Biochemist: The target's only tryptophan lies in this site, on a helix it shares with arginine and lysine. The protein is a chorismate mutase from Halarsenatibacteraceae, and the design is a 71-residue minibinder.

The target sequence is: MLAIRGATTIKEDNKESVQNAVRELIKEIWSSNTINESEVISITFSTTSDIKSYYPAKAFRDLGYDRIPLFSSLEPEITGALDHTIRLLIYLERPNSRDVKHIYLNEAANLRPDLID

The starting binder is: NKKVDFEDFRLLWLMDKIEISFKNIQKAYDLIKNNPDSEEIEDYIKLFRDSTRDFLSASEKFVAEIKKQLQ

This is the structural model for those sequences.
């Protein structure tokens, strides 16, 4: 079992922004890790409390994934932490144990500068 | 006349899938071409086959969505 971490930010809290942020994050994860959709066991999403317009998990369903188990949670409120943030954790089962590429987009890229190429 | 909304979320995602699968076809081709005697050659051929299937599927869904919006 392998896990992929991802994070991104949005500028405005609305459905379209949440949908596009999830789409872009999933696109990069799928591309960078050569994901076969049947390998995905589950996805856990989290948001900062300032995202109230739409569930990132619902945005993921909007991409057409009806069967993958999803869970949604709230980020802890930490003074000075990055705002308007969507995070996810993807659990995978793959035949080969290859290193995964964790994906941090937009302002979330500042969380892991050591992962940015 | 009806118009296609190219900012529609479903169309944007289908284009993303087409792009991802096309890049994977190219990657598999390069792996096969550059490593013809590799012990991993069957993995490369599988990537090519699977990526081609995904490309065709996403492309057909894209066309179907275009037609749906034109109705």
């Amino acid at each position: 079992m392998l896990a992929i971490r991802g994070a991104t930010t949005i500028k405005e809290d609305n459905k379209e922004s949440v949908q596009n942020a999830v789409r872009e994050l999933i696109k990069e994860i799928w591309s960078s890790n050569t994901i076969n959709e049947s390998e995905v066991i589950s996805i856990t999403f989290s948001t900062t409390s300032d995202i109230k317009s739409y569930y990132p998990a619902k945005a993921f369903r909007d991409l057409g994934y009806d069967r993958i188990p999803l869970f949604s949670s709230l980020e802890p409120e930490i003074t000075g932490a990055l705002d308007h943030t969507i995070r996810l954790l993807i659990y995978l089962e793959r035949p080969n144990s290859r290193d995964v590429k964790h994906i941090y987009l937009n302002e979330a890229a500042n969380l892991r500068p050591d992962l940015i190429d | 006349n009806k118009k296609v909304d190219f900012e529609d979320f479903r169309l944007l995602w289908l284009m993303d899938k087409i792009e991802i699968s096309f890049k994977n076809i190219q990657k598999a081709y390069d792996l096969i071409k550059n490593n013809p005697d590799s012990e991993e050659i069957e993995d490369y051929i599988k990537l090519f086959r699977d990526s081609t299937r995904d490309f065709l599927s996403a492309s057909e869904k894209f066309v179907a969505e275009i037609k749906k919006q034109l109705q």

Structural biologist: All the structures and binding effects I describe are computed predictions, not laboratory measurements. Each trial alters the best design so far, the incumbent, and is judged against it.

Biochemist: Start with I20E, in the binder's first helix, where Ile20 rests against target Lys27 and Ser31. Is the swap affinity-enhancing, affinity-reducing or neutral?

Structural biologist: Strongly affinity-reducing, by prediction. No reliable pose emerges, so I can only infer that a carboxylate is poorly suited to a spot filled by hydrocarbon, even with a lysine nearby.

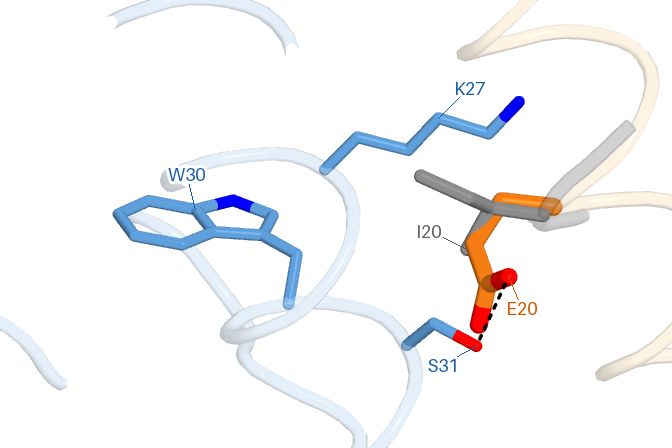
I20E beside target Lys27, Trp30 and Ser31, with the old side chain gray, the new one orange and target residues blue. Here and below, any dashes link polar atoms that lie close in one sampled model; the description keeps to bonds found in a majority of the models.

Biochemist: Would I20V, at that same contact, be preferred over the incumbent?

Structural biologist: No, the incumbent is predicted to bind better. The variant's placement is uncertain, but valine is one carbon smaller, so reach probably matters along with hydrophobicity.

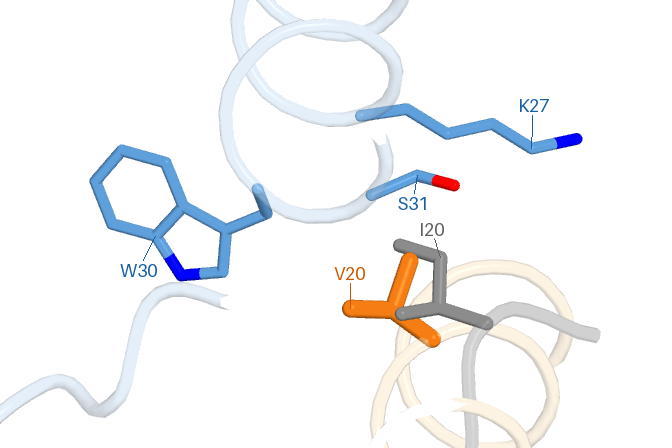
I20V with target Lys27, Trp30 and Ser31.

Biochemist: Binder Leu12 leans on target Arg23, and binder Asn24 grazes target Thr34. Can you tell me whether L12W with N24T improves affinity?

Structural biologist: No, predicted affinity drops sharply, leaving no dependable pose. Tryptophan may be too bulky, though this trial cannot separate the swaps.

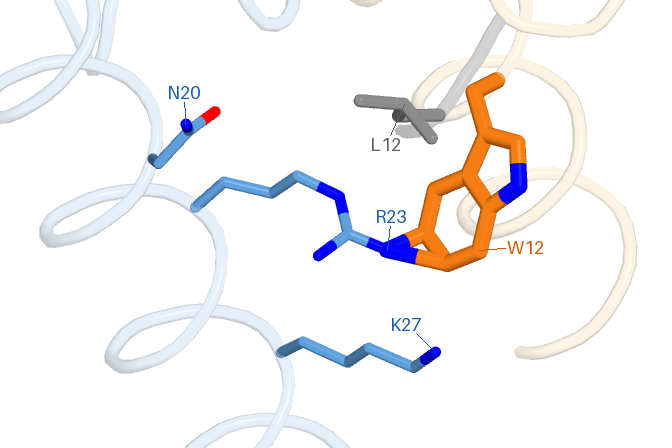
L12W with target Asn20, Arg23 and Lys27.

Biochemist: Binder Phe9 nestles among target Gln19, Arg23, Asp62 and Leu63. Would F9K count as affinity maturation?

Structural biologist: No, it erodes computed affinity. Its contacts are unresolved, but lysine presumably replaces the ring's nonpolar packing poorly, and it could bring positive charge near target Arg23.

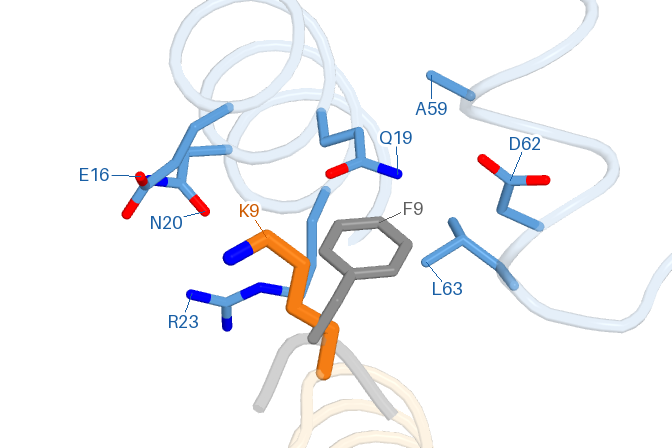
F9K amid target Gln19, Arg23, Asp62 and Leu63.

Biochemist: Binder Glu19 forms a salt bridge with target Lys27. How would you classify E19F?

Structural biologist: As affinity-reducing in the prediction. There is no trustworthy structure to inspect, but losing a negative charge beside that lysine is a plausible cause.

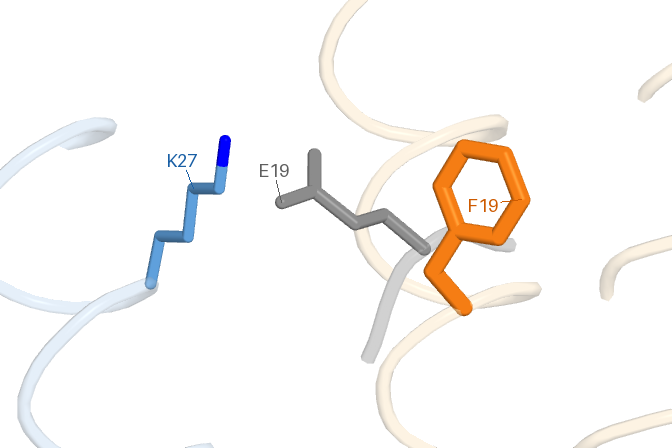
E19F near target Lys27.

Biochemist: Now take L12W alone, replacing the leucine against target Arg23. Is it preferable to the incumbent?

Structural biologist: No, the incumbent is expected to bind far better, and the variant cannot be placed with confidence. Tryptophan is therefore harmful without N24T, perhaps because it crowds the arginine.

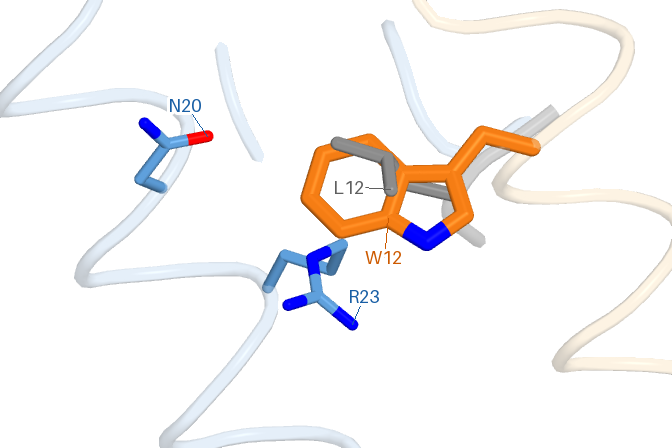
L12W beside target Asn20 and Arg23.

Biochemist: Does F9E improve affinity? It puts an acid where the ring meets target Arg23, Asp62 and their neighbours.

Structural biologist: No, modelled affinity falls steeply, with no clear binding arrangement. Both charges fare badly here, suggesting a need for nonpolar packing. Glutamate might also repel target Asp62.

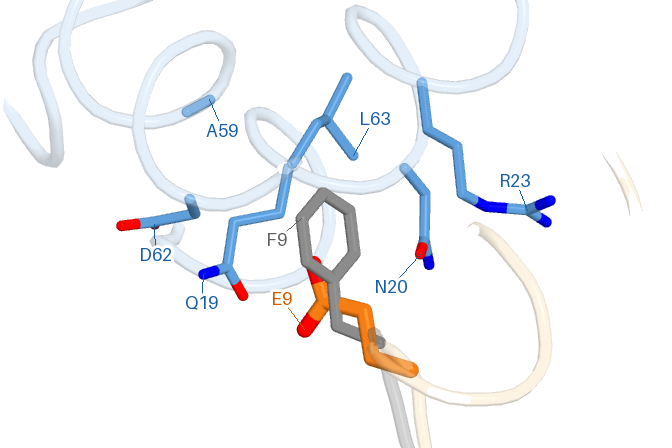
F9E among target Gln19, Arg23, Asp62 and Leu63.

Biochemist: E19A trims away the binder glutamate that pairs with target Lys27. Does that mature affinity?

Structural biologist: No, predicted affinity erodes, and the pose is uncertain. Small and large replacements both lose, which points toward the missing carboxylate more than crowding.

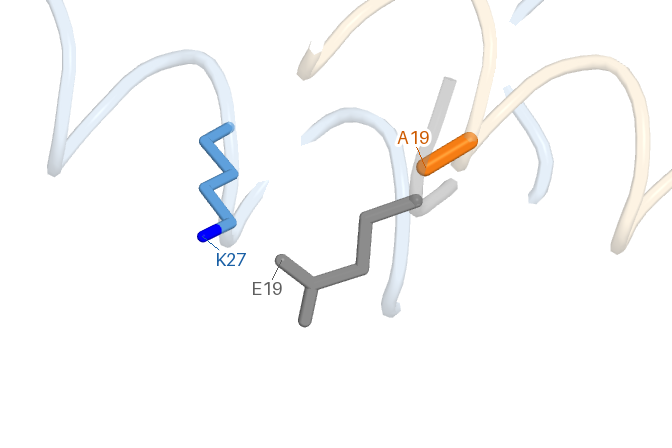
E19A near target Lys27.

Biochemist: On the binder's second helix, Leu47 lies against target Thr34. Which class does L47A fall into?

Structural biologist: Affinity-reducing, as computed. The model offers no firm placement, but alanine is probably too short to reach the threonine.

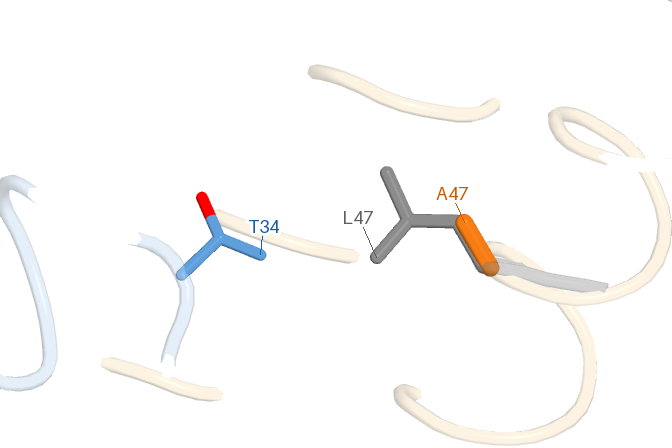
L47A near target Thr34, with the variant laid onto the earlier design's pose.

Biochemist: Binder Phe9 sits among target Gln19, Arg23, Asp62 and Leu63, and binder Asp16 forms salt bridges with target Arg23 and Lys27. Would F9Y with D16L be preferred?

Structural biologist: No, the incumbent is predicted to bind far better, and the variant has no credible pose. Losing the acid between two positive target residues is a likely cost, though the swaps aren't separated here.

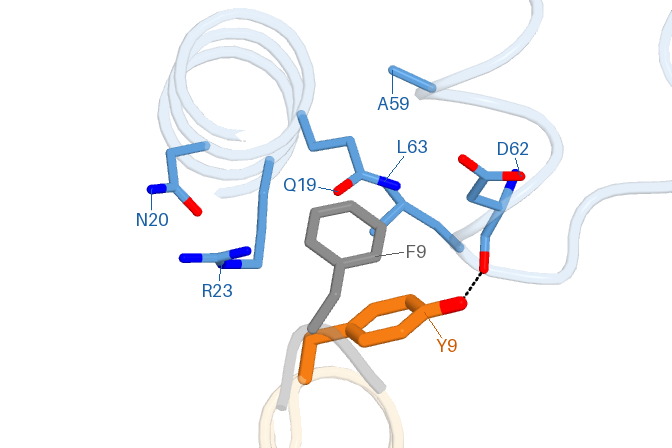
F9Y amid target Gln19, Arg23, Asp62 and Leu63.

Biochemist: Does L47K, replacing the binder leucine beside target Thr34, improve affinity?

Structural biologist: No, predicted affinity is about steady. Binder Lys47 hydrogen-bonds to the target's Thr34 backbone and Asn36, rests against that asparagine, and forms a salt bridge with target Glu39. Binder Asn24 and Asp43 gain contacts too. Repulsion from nearby target Arg94 may offset these gains, and the starting design remains the incumbent.

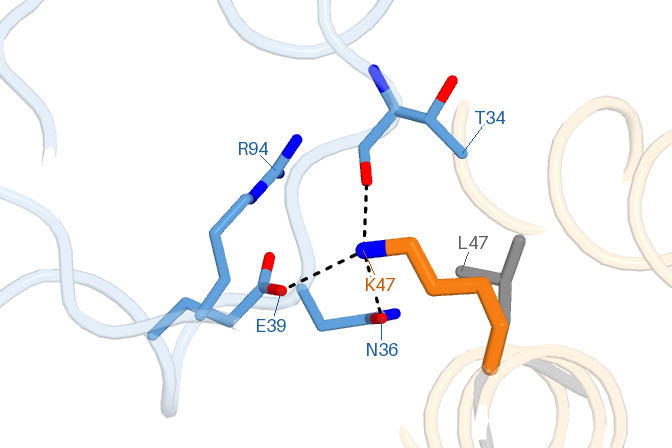
L47K with target Thr34, Asn36, Glu39 and Arg94, the old binder laid onto the new pose.

Biochemist: Binder Asp16 makes salt bridges to target Arg23 and Lys27, while the binder's own Lys27 hydrogen-bonds to target Thr34. Do D16E and K27M together mature affinity?

Structural biologist: No, predicted affinity stays roughly flat, so neither is kept. Binder Glu16 preserves the bridges, and Met27 lies against target Thr34. Packing appears at target Asn36 and Pro95, but binder Leu12 and Glu19 lose their contacts. It looks like an even trade.

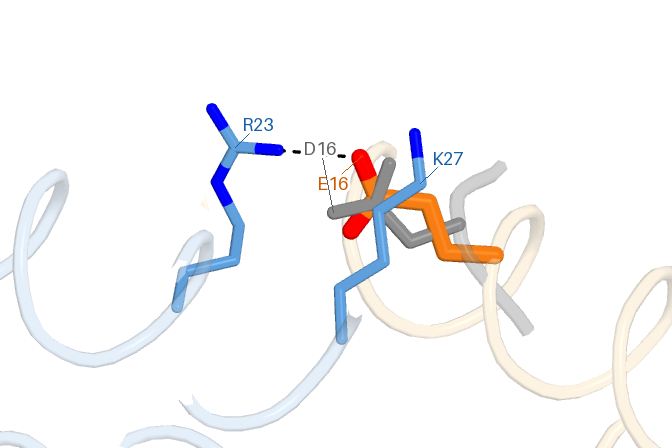
D16E with target Arg23 and Lys27.

Biochemist: Binder Lys17, in the first helix, has a salt bridge to target Glu37. How would you classify K17L?

Structural biologist: As strongly affinity-enhancing in the prediction, so this variant becomes the incumbent. Binder Leu17 only brushes target Trp30 and Tyr65. Elsewhere, binder Asn24 settles against target Thr34 and hydrogen-bonds to the Ile35 backbone, while binder Asp50 meets target Asn36. Binder Glu19 loses its salt bridge, and Trp13 its hydrogen bond to the target's Leu63 backbone. A nonpolar residue may suit this aromatic neighbourhood, but the contacts don't explain so large a gain.

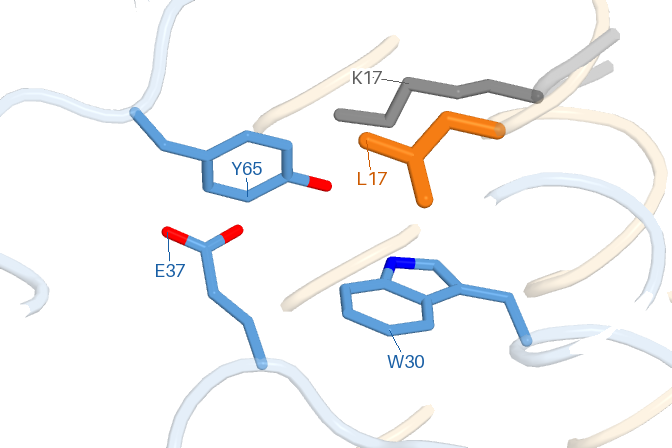
K17L with target Trp30, Glu37 and Tyr65.

Biochemist: In this incumbent, Phe9 still touches target Gln19, Arg23, Asp62 and Leu63, and Ile20 touches target Lys27, Trp30 and Ser31. Would F9L with I20T be preferred?

Structural biologist: No, the incumbent is modelled as binding far better. Binder Leu9 retains the ring's partners, whereas Thr20 holds only target Ser31. I suspect the smaller, more polar threonine, given the earlier swaps there, but it isn't tested alone.

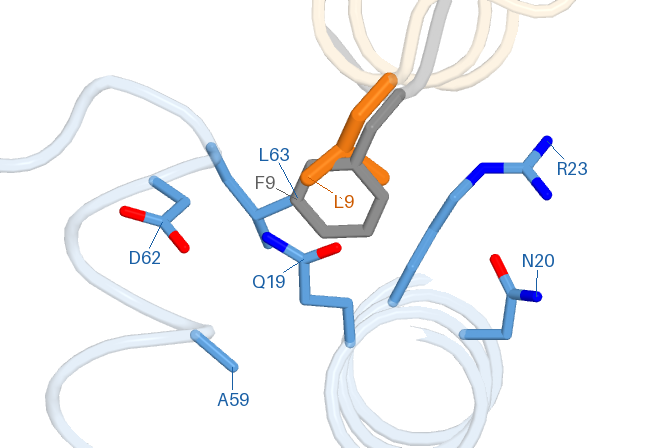
F9L among target Gln19, Arg23, Asp62 and Leu63.

Biochemist: Next, F9Y adds a hydroxyl to that same ring, and comes with D54N. Binder Asp54, in the second helix, hydrogen-bonds to target Asn36 and the Glu37 backbone, close to that glutamate's like charge. Does affinity improve?

Structural biologist: No, predicted affinity is much the same, so the incumbent stays. Binder Tyr9 keeps the ring's contacts, reaches target Ala59, and hydrogen-bonds to the backbones of target Gln19 and Ala59. Binder Asn54 bonds only to target Asn36. Binder Ile20 slips off target Lys27 and Trp30, which may cancel the gains. Tyrosine seems tolerated, which casts suspicion on D16L in the earlier pairing.

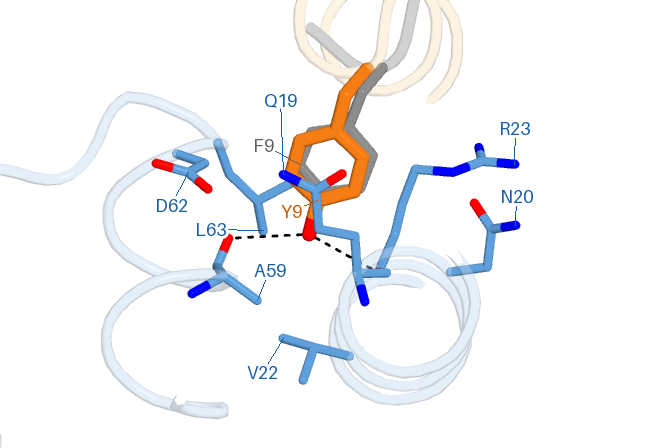
F9Y with target Gln19, Arg23, Ala59, Asp62 and Leu63.

Biochemist: Binder Leu17 skims target Trp30 and Tyr65, and binder Asp50 rests on target Asn36. Would L17D plus D50M mature affinity?

Structural biologist: No, computed affinity erodes severely. Binder Met50 still meets target Asn36, and Asp17 just reaches target Tyr65. Binder Asn24 and Asp54 lose their hydrogen bonds to the target backbone. An acid near target Glu37 could be unfavourable, but either swap may be responsible.

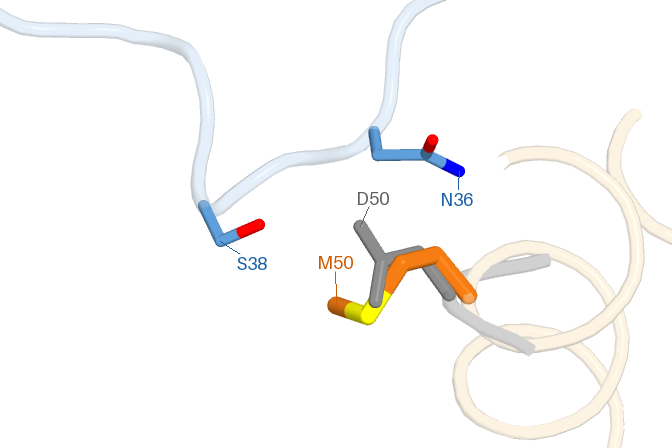
D50M beside target Asn36 and Ser38.

Biochemist: Binder Phe9 and Leu12 both touch target Arg23, with the ring also against Gln19, Asp62 and Leu63. Classify F9I with L12I.

Structural biologist: Affinity-enhancing, by prediction, and both swaps are kept. Binder Ile9 holds those partners except target Asp62, and Ile12 stays on target Arg23. Binder Trp13 gains a hydrogen bond to target Tyr65, while binder Lys46 and Asp54 settle against target Pro95 and Glu37, respectively. The branched side chains may seat the helices better, though neither can be credited alone.

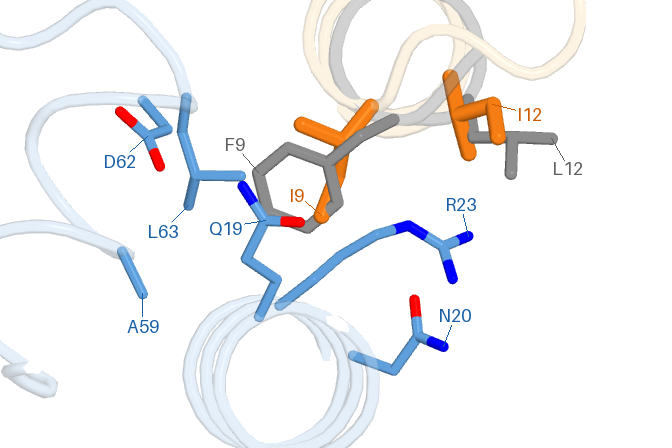
F9I and L12I with target Gln19, Arg23, Asp62 and Leu63.

Biochemist: Which design comes out best overall?

Structural biologist: The one carrying F9I, L12I and K17L. It is predicted to bind far better than the start, with a confidently modelled interface.

Its sequence is: NKKVDFEDIRLIWLMDLIEISFKNIQKAYDLIKNNPDSEEIEDYIKLFRDSTRDFLSASEKFVAEIKKQLQ

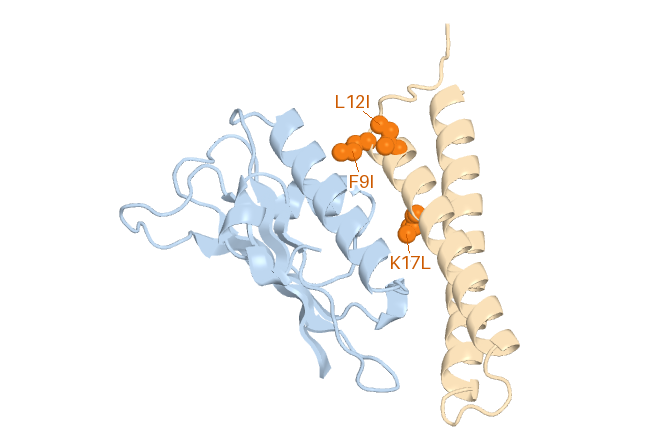
The whole final complex, with the target pale blue, the binder pale orange and side chains that differ from the start as orange spheres.

Biochemist: So what does this target want from a binder?

Structural biologist: The predictions favor a largely nonpolar face on the first helix. Binder Ile9 and Ile12 cover target Arg23, Trp13 lies among target Ile26, Lys27, Trp30, Leu63 and Tyr65, and Ile20 spans target Lys27, Trp30 and Ser31. Leucine is favored over lysine at binder position 17, and an acid at 16 pairs with target Arg23 and Lys27.

The target's loop around Thr34 and Asn36 takes mostly polar partners, including binder Asn24, Lys27, Ser51 and Asp54, plus a long side chain at 47. Some of these roles, notably that of binder Trp13, rest on modelled contacts alone.

In the binder, the predictions disfavor charge at 9, tryptophan at 12, a smaller or charged residue at 20, alanine at 47 and, probably, loss of the acid at 16. They also favor keeping Glu19, at least in the starting design, although its salt bridge is absent from the final one.